# Side-chain requirements of a minibinder for a formylglycine-generating enzyme family protein

An aspartate stands out as the only charged residue in the site considered here, a surface that also presents prolines, tyrosines and alanines. The target is a formylglycine-generating enzyme family protein from Gammaproteobacteria, and its partner is a helical minibinder of 85 residues.

Target sequence: MQWVTRLRRTLPAGLAISAALACGCVGPAAPGAPGMLLVPGGEFTMGANDGLPYEGPAHTVALDDFLLDRHEVTNAQYAEFADATGHVTESERLGWSGVFDPRRGGWTRGDGADWRHPSGPGSSHRDMDDYPVVHVSWFDAAAYCEWRGARLPTEAEFEYAARGGVADARYAWGDQLTPGGAHQANLWQGEFPVRDGGQDGFSGLAPVGTFPPNGFGFLDLTGNVWEWVQDWYAADYFLYSPRKNPKGPAGGTQKVHRGGSWLCSENYCRGYRLEARMMTPPDSGLNNLGFRCAADPRS

Starting binder sequence: MKRKLSKEEKEVINKALKWWDKDYDEKDLEEFLELDSEDQKEFMGGAHNLKEVLTIYLYYLEKKENKSEETKKEIEIIKEVLKSI

Structure prediction before any mutation:
Amino acid sequence: MQWVTRLRRTLPAGLAISAALACGCVGPAAPGAPGMLLVPGGEFTMGANDGLPYEGPAHTVALDDFLLDRHEVTNAQYAEFADATGHVTESERLGWSGVFDPRRGGWTRGDGADWRHPSGPGSSHRDMDDYPVVHVSWFDAAAYCEWRGARLPTEAEFEYAARGGVADARYAWGDQLTPGGAHQANLWQGEFPVRDGGQDGFSGLAPVGTFPPNGFGFLDLTGNVWEWVQDWYAADYFLYSPRKNPKGPAGGTQKVHRGGSWLCSENYCRGYRLEARMMTPPDSGLNNLGFRCAADPRS
Amino acid sequence: MKRKLSKEEKEVINKALKWWDKDYDEKDLEEFLELDSEDQKEFMGGAHNLKEVLTIYLYYLEKKENKSEETKKEIEIIKEVLKSI
């Protein structure tokens, strides 16, 4: 995780900082927000005291009602936006994006990698319509959501939805990573980075909705891709978070992403824990980082 | 830094940095302390500077039940360091 930030840090000084730069029943999608579920507002415990230092302290958050996409934004959905607007992503403009290369067992600068070419120029998103879009910066993700009349979820909204109405569970589905031997999310199995065992059926991305929904009916809030949220990252934010509808610090240098990805394993990342937080510069793309949208309900 | 840090202050900083990142090497302390806030973040491999590390470490030390005299001393040292950064 940390080496991806160092790779970005060694880039030419001319890179722009895009910055210009609750009840126990989740209802059907509201009119005007197709593909979203209504999450009734409520209180929950956010964060944890027994994780990494910046995953705590555990604290109470109260949220208003919000709408959230049932699954990650797909390549087919993102293509509709790109075709309608002519939007050029940060990775397309720069001519590269971050790619995990299993053959090298590490992250590399993927020349020619972008959301249309997820592994670089010889690859294509063309047969991956139902897969999450990747290589989108925070700004690219925000632009999609705004075009659709939506926004990115806050970090608190993401965590609340991911917990799915299950208090104090270790994972979104309970206290066992593979209850009854059944994989609940697209993660890495085996020795990272040397060998992905692929026991969940995938080495790399999976189509959205391959794995069971959580207690609120959301798909893939754990695993598959990390997902951008609205918030700037600060390590100490949970010490001073407001109780009601927190939106993160007023500024920063990195944006939060949550949920973990297909690269997460017990010996690397461990992003599948409900409290796990990661941060990346907002103008960056990675082959394991996508998003979903949220919205405020009408009236 | 606003001032030079004592040996005792540096020892507490090393404990906090090791607690934060198990791979931290105490040999790097002097280089780390000379970095500005943004370069400290890069050195820590992410988004974390000395002030953030000490603020969070202080919180968890203060929450301990039955604090040893050493822990009480470390708390006061961190508070003084935080005033200087």
């Amino acid at each position: 995780m940390q080496w991806v930030t160092r790779l970005r840090r060694t880039l030419p000084a001319g890179l722009a900082i895009s910055a210009a730069l609750a009840c126990g029943c989740v209802g059907p999608a509201a009119p005007g927000a197709p593909g979203m579920l209504l999450v009734p507002g409520g209180e929950f415990t956010m964060g944890a005291n027994d994780g990494l230092p910046y995953e705590g302290p555990a604290h109470t958050v109260a949220l208003d009602d919000f709408l959230l996409d049932r699954h990650e934004v797909t390549n087919a959905q993102y293509a509709e936006f790109a075709d309608a607007t002519g939007h050029v992503t940060e990775s397309e403009r720069l001519g590269w994006s971050g790619v995990f290369d299993p053959r090298r067992g590490g992250w590399t600068r993927g020349d020619g990698a972008d959301w249309r070419h997820p592994s670089g120029p010889g690859s294509s998103h063309r047969d991956m319509d139902d897969y999450p879009v990747v290589h989108v910066s925070w700004f690219d993700a925000a632009a999609y959501c705004e075009w659709r009349g939506a926004r990115l979820p806050t970090e608190a909204e993401f965590e609340y939805a991911a917990r799915g109405g299950v208090a104090d569970a270790r994972y979104a589905w309970g206290d066992q990573l593979t209850p009854g031997g059944a994989h609940q999310a697209n993660l890495w199995q085996g020795e990272f980075p040397v060998r992905d065992g692929g026991q969940d059926g995938f080495s790399g991305l999976a189509p959205v909705g391959t794995f069971p929904p959580n207690g609120f009916g959301f798909l893939d809030l754990t695993g598959n891709v990390w997902e951008w949220v609205q918030d700037w990252y600060a390590a100490d934010y949970f010490l001073y978070s407001p109780r009601k509808n927190p939106k993160g610090p007023a500024g920063g240098t990195q944006k939060v992403h949550r949920g973990g990805s297909w690269l997460c394993s017990e010996n690397y990342c461990r992003g599948y824990r409900l409290e796990a937080r990661m941060m990346t510069p907002p103008d960056s793309g990675l082959n394991n980082l996508g998003f979903r949208c949220a919205a405020d309900p009408r009236s | 830094m606003k001032r030079k840090l004592s040996k005792e202050e540096k020892e507490v900083i090393n404990k906090a940095l090791k607690w934060w990142d198990k791979d931290y090497d105490e040999k790097d302390l002097e280089e780390f302390l000379e970095l500005d806030s943004e370069d400290q973040k890069e050195f820590m491999g992410g988004a974390h500077n000395l002030k953030e590390v000490l603020t969070i470490y202080l919180y968890y030390l203060e929450k301990k039940e039955n604090k040893s005299e050493e822990t009480k001393k470390e708390i006061e040292i961190i508070k003084e360091v935080l005033k200087s950064i």

Every structure and outcome below reflects a computational prediction of the interface rather than an experiment. Each mutant is built on, and compared with, the best design so far, called the parent sequence. Replacements are always in the binder.

## 1. F43Y

F43, in helix 3, has no stable contact with the target. Replacing it with tyrosine leaves predicted affinity essentially unchanged. The tyrosine finds no lasting partner either, and F43 is retained.

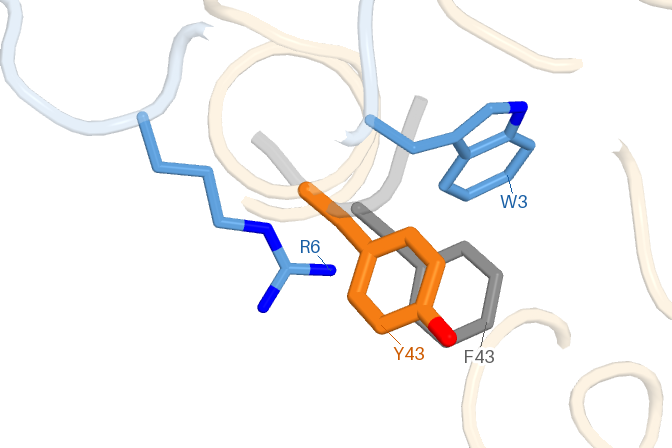
F43Y with target W3 and R6; the old side chain is gray, the new one orange and target residues blue. The close-ups each come from a single predicted structure, whose polar contacts are dashed; some don't hold up in repeat predictions, and the text doesn't count them.

## 2. G46Y and Y60L

Loop residue G46 grazes target Q254, while Y60 in helix 4 brushes target A48, N49, P53, G56 and P57. Together the replacements bring a large predicted loss, and the binder cannot be placed reliably. Either crowding in the loop or removal of the ring at 60 could be responsible.

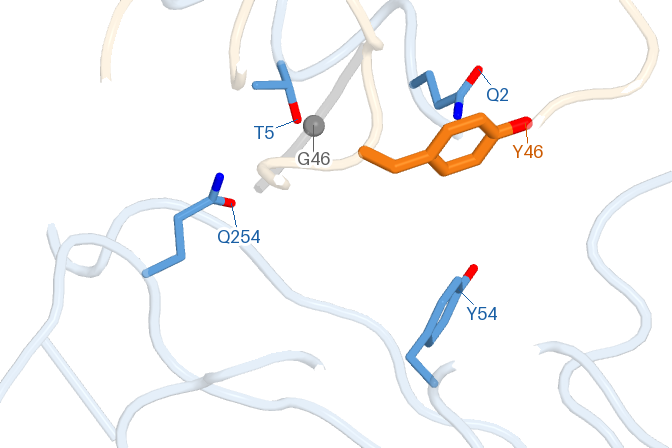
G46Y, superposed on the parent pose, with target Q2, T5, Y54 and Q254.

## 3. E52R

E52, in helix 4, rests against target A235 and hydrogen bonds to its backbone, close to the like charge of target D236. With arginine, predicted affinity falls sharply. No credible pose emerges, although the charges would seem complementary. A long, positive side chain may fit this position poorly.

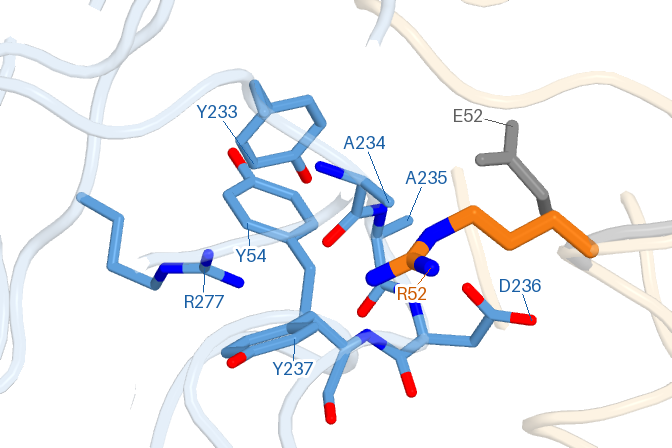
E52R, superposed on the parent pose, with target residues including A235, D236 and R277.

## 4. I56V

I56, in helix 4, lies against target P53, A235 and D236. The valine mutant is predicted to bind about as well as the parent sequence. Its shorter side chain reaches only D236, which appears tolerable in this setting, but it is not adopted.

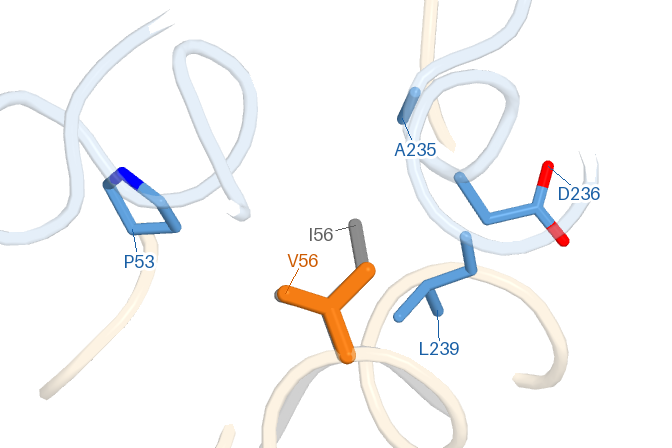
I56V with target P53, A235, D236 and L239.

## 5. T55R

T55, also in helix 4, only skims target D236 and L239. Arginine yields a predicted gain. It forms a salt bridge with D236, the likely source of the benefit, since threonine has neither the reach nor the charge. Binder E52 now also meets D236, and binder Y60 packs against and hydrogen bonds to target N49. T55R enters the parent sequence.

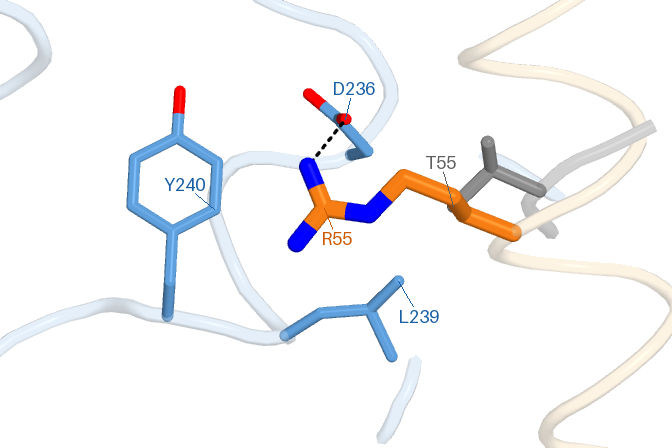
T55R with target D236, L239 and Y240.

## 6. H48L

Loop residue H48 contacts target Y54, Y233 and A235, with a hydrogen bond to Y233. The leucine mutant is predicted to bind more weakly. Leucine keeps only A235 and the pose shifts: binder W20 and I56 leave A235, while binder A47 gains Y54 and a backbone hydrogen bond to Y233. A branched, nonpolar side chain may sit awkwardly in this loop.

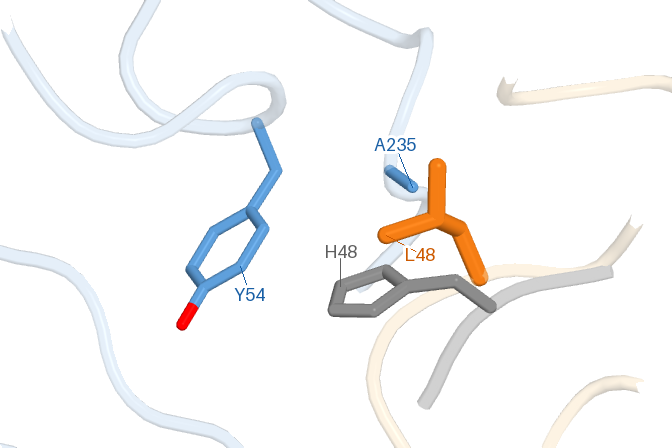
H48L with target Y54 and A235, the parent binder superposed on the new pose.

## 7. Y60M

In the parent sequence, Y60 leans on target N49 and hydrogen bonds to it. Predicted affinity falls with methionine, which makes no persistent contact. The target's amide probably favors a rigid ring bearing a hydroxyl over a flexible, nonpolar chain.

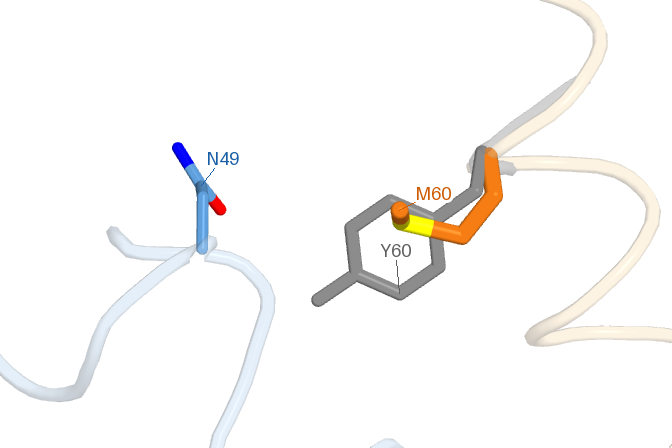
Y60M with target N49, the parent binder superposed on the new pose.

## 8. A47F

Loop residue A47 sits against target M279. Phenylalanine produces a predicted loss. The ring keeps M279 and adds target Q254, but binder W20 loses target A235 and binder E52 no longer packs against target D236. Extra bulk here seems to disturb the fit elsewhere.

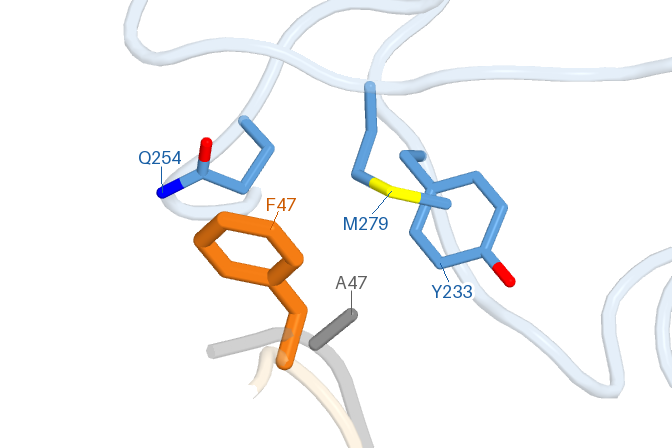
A47F with target Y233, Q254 and M279.

## 9. E52K and R55K

E52 contacts target A235 and D236, with its hydrogen bond to the A235 backbone, and R55 supplies the salt bridge to D236. The double lysine mutant is predicted to bind far more weakly and has no dependable pose. The result resembles E52R, suggesting that positive charge at 52 is unfavorable, although R55K may contribute.

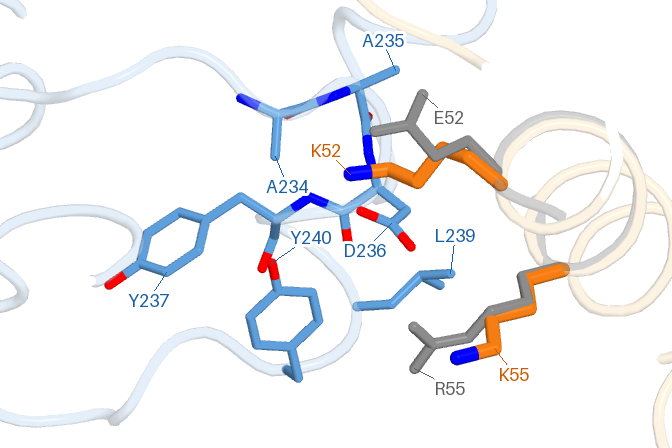
E52K and R55K, superposed on the parent pose, with target residues including A235, D236 and L239.

## 10. Y59V

Y59, in helix 4, covers target P57 and L239. A large predicted loss follows its replacement with valine, and the binder's position becomes uncertain. Aromatic rings pack well against proline, whereas valine is probably too short to span this nonpolar patch and is also less suited to a helix.

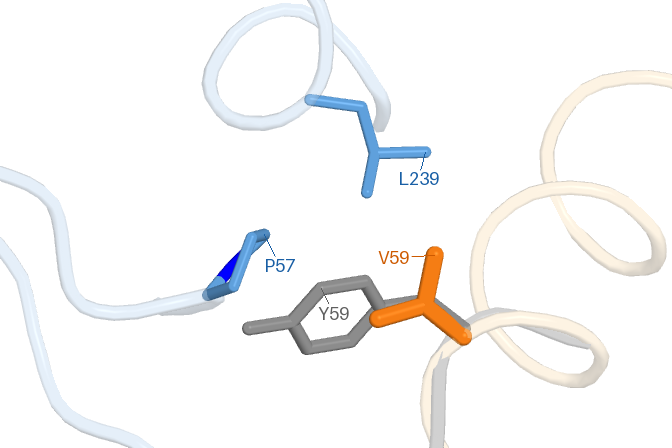
Y59V, superposed on the parent pose, with target P57 and L239.

## 11. W20L

W20, in helix 1, spreads over target P53, Y54 and A235. Leucine lowers predicted affinity and retains only P53. Binder H48 loses Y54, and binder E52 and I56 stop packing against A235. New packing of E52 on target A234 and binder R55 on target D236 does not compensate, suggesting that the broad indole helps seat its neighbors.

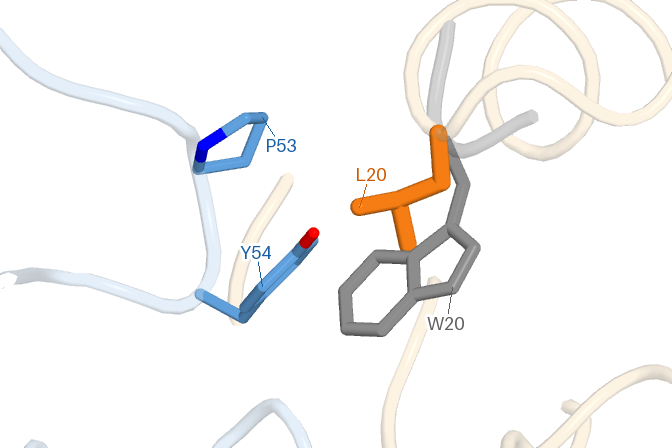
W20L with target P53 and Y54, the parent binder superposed on the new pose.

## 12. E52D and Y57F

E52 touches target A235 and D236 and hydrogen bonds to the A235 backbone, whereas Y57, in the same helix, has no consistent target contact. Predicted affinity rises, and both replacements join the parent sequence.

D52 still meets A235 and lies near D236, but lacks the hydrogen bond. F57 remains off the interface, and binder W20 and H48 lose A235. These contacts do not explain the gain, and neither replacement can be credited alone.

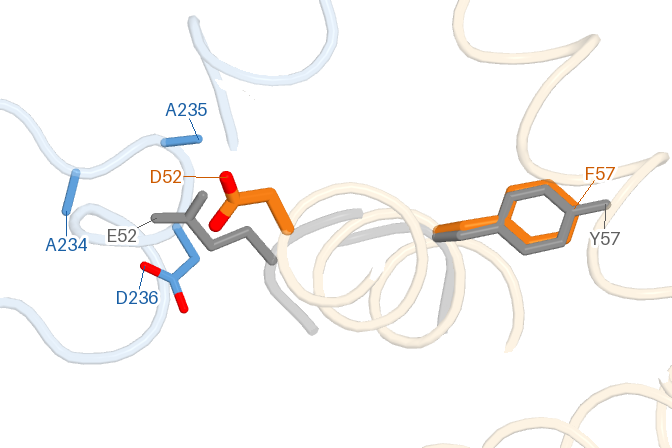
E52D and Y57F with target A234, A235 and D236.

## 13. I56V

Valine again replaces I56, which still contacts target P53, A235 and D236. This time the predicted loss is large. V56 keeps P53 and D236 but not A235, binder D52 no longer lies near D236, and binder Y60 parts from target N49. The parent sequence now carries T55R, E52D and Y57F, and its fit may depend more on isoleucine's extra bulk. A neutral replacement need not stay neutral as its surroundings change.

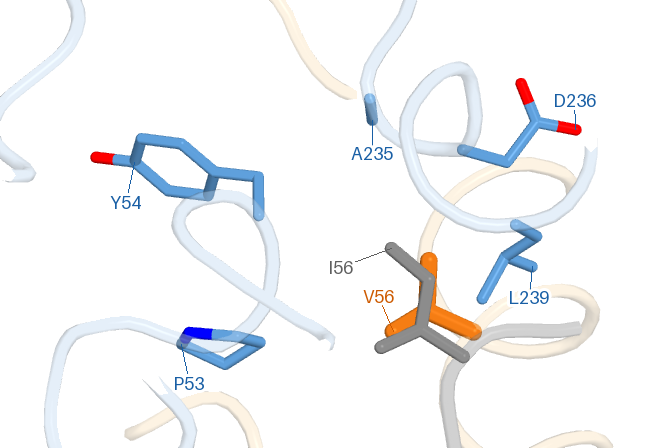
I56V with target P53, Y54, A235, D236 and L239.

## 14. H48G

H48 now packs against target Y54 and Y233 and hydrogen bonds to the latter. The glycine mutant is predicted to bind more tightly and becomes the parent sequence.

G48 merely grazes target A235, but binder A47 takes up the packing on Y54 and hydrogen bonds to Y233 through its backbone. The same A47 contacts appear with H48L, so they cannot be the whole explanation. Glycine may let the loop adopt them without having to accommodate a side chain.

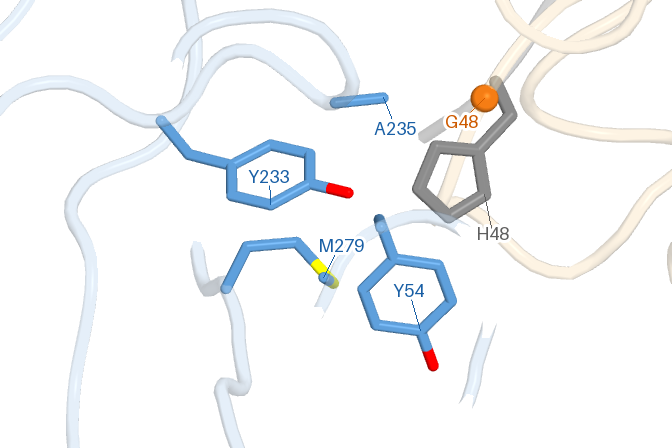
H48G with target Y54, Y233, A235 and M279.

## 15. D52N

D52 rests on target A235, near the negative charge of target D236. Its neutral counterpart, asparagine, gives a predicted loss. N52 packs against D236 instead, binder A47 loses target Y54 and Y233, and binder I56 loses target P53. Binder W20 regains A235, and hydrogen bonds form from binder E38 to target T253 and from the binder G46 backbone to Y233, without making up the difference. Position 52 appears to prefer an acid, though the contacts do not reveal why.

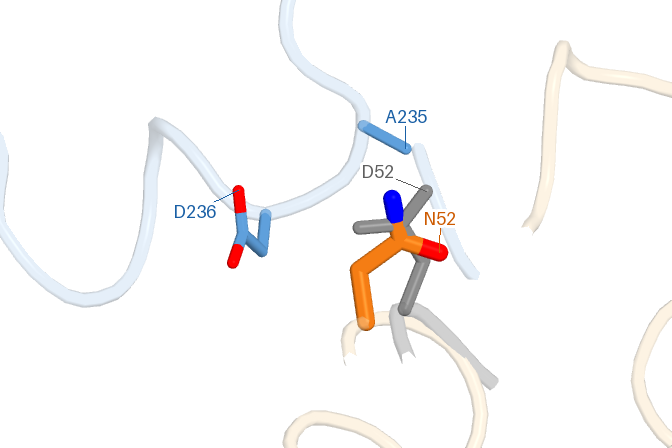
D52N with target A235 and D236.

## 16. W19Y and G46H

W19, in helix 1, lies on target P53, and G46 lightly touches target Q254 and M279. Predicted affinity falls steeply. Y19 only brushes target L52 and P53, H46 packs against Q254, and binder A47 loses M279. Poorer coverage of the proline and crowding of the loop are both plausible causes, but they cannot be separated.

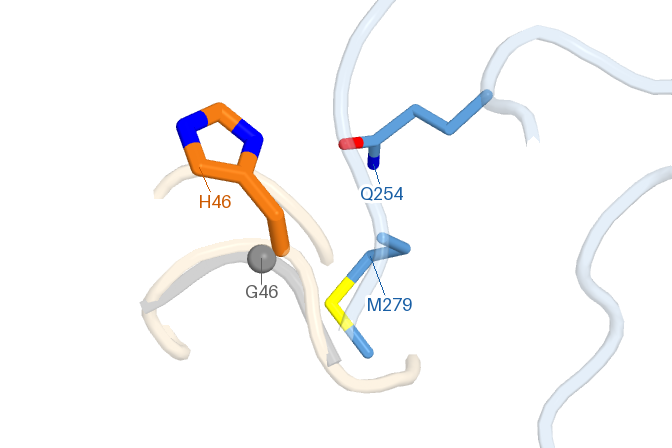
G46H with target Q254 and M279.

## The resulting design and what the target favors

The best design is mutant 14, which carries H48G, E52D, T55R and Y57F. Its interface is modelled with confidence, and it is predicted to bind far more tightly than the starting binder.

Final binder sequence: MKRKLSKEEKEVINKALKWWDKDYDEKDLEEFLELDSEDQKEFMGGAGNLKDVLRIFLYYLEKKENKSEETKKEIEIIKEVLKSI

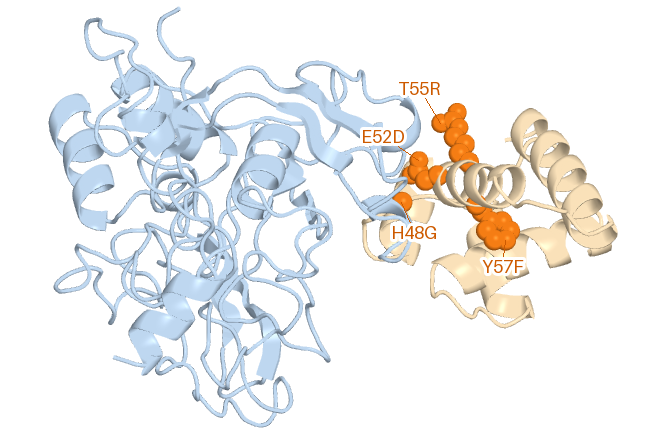
The final complex, with the target pale blue, the binder pale orange and side chains that differ from the start as orange spheres.

The predictions favor large aromatic side chains over the target's prolines: binder W19 and W20 on P53, with W20 extending to Y54, and binder Y59 on P57 and L239. Tyrosine at binder position 60 adds a hydrogen bond to target N49, and isoleucine is safer than valine at 56, between target P53 and D236. Around that aspartate, the preferred arrangement is arginine at binder position 55 for the salt bridge, with an acidic residue at 52 despite the like charge.

In the binder loop, the predictions favor small residues, with glycine at 48 and an alanine at 47 that meets target Y54, Y233 and M279. They disfavor phenylalanine at 47, leucine at 48, a basic residue or asparagine at 52, and nonaromatic replacements at 20, 59 and 60. Bulk at 46 and a smaller ring at 19 are also suspect, although the evidence for both comes only from double mutants.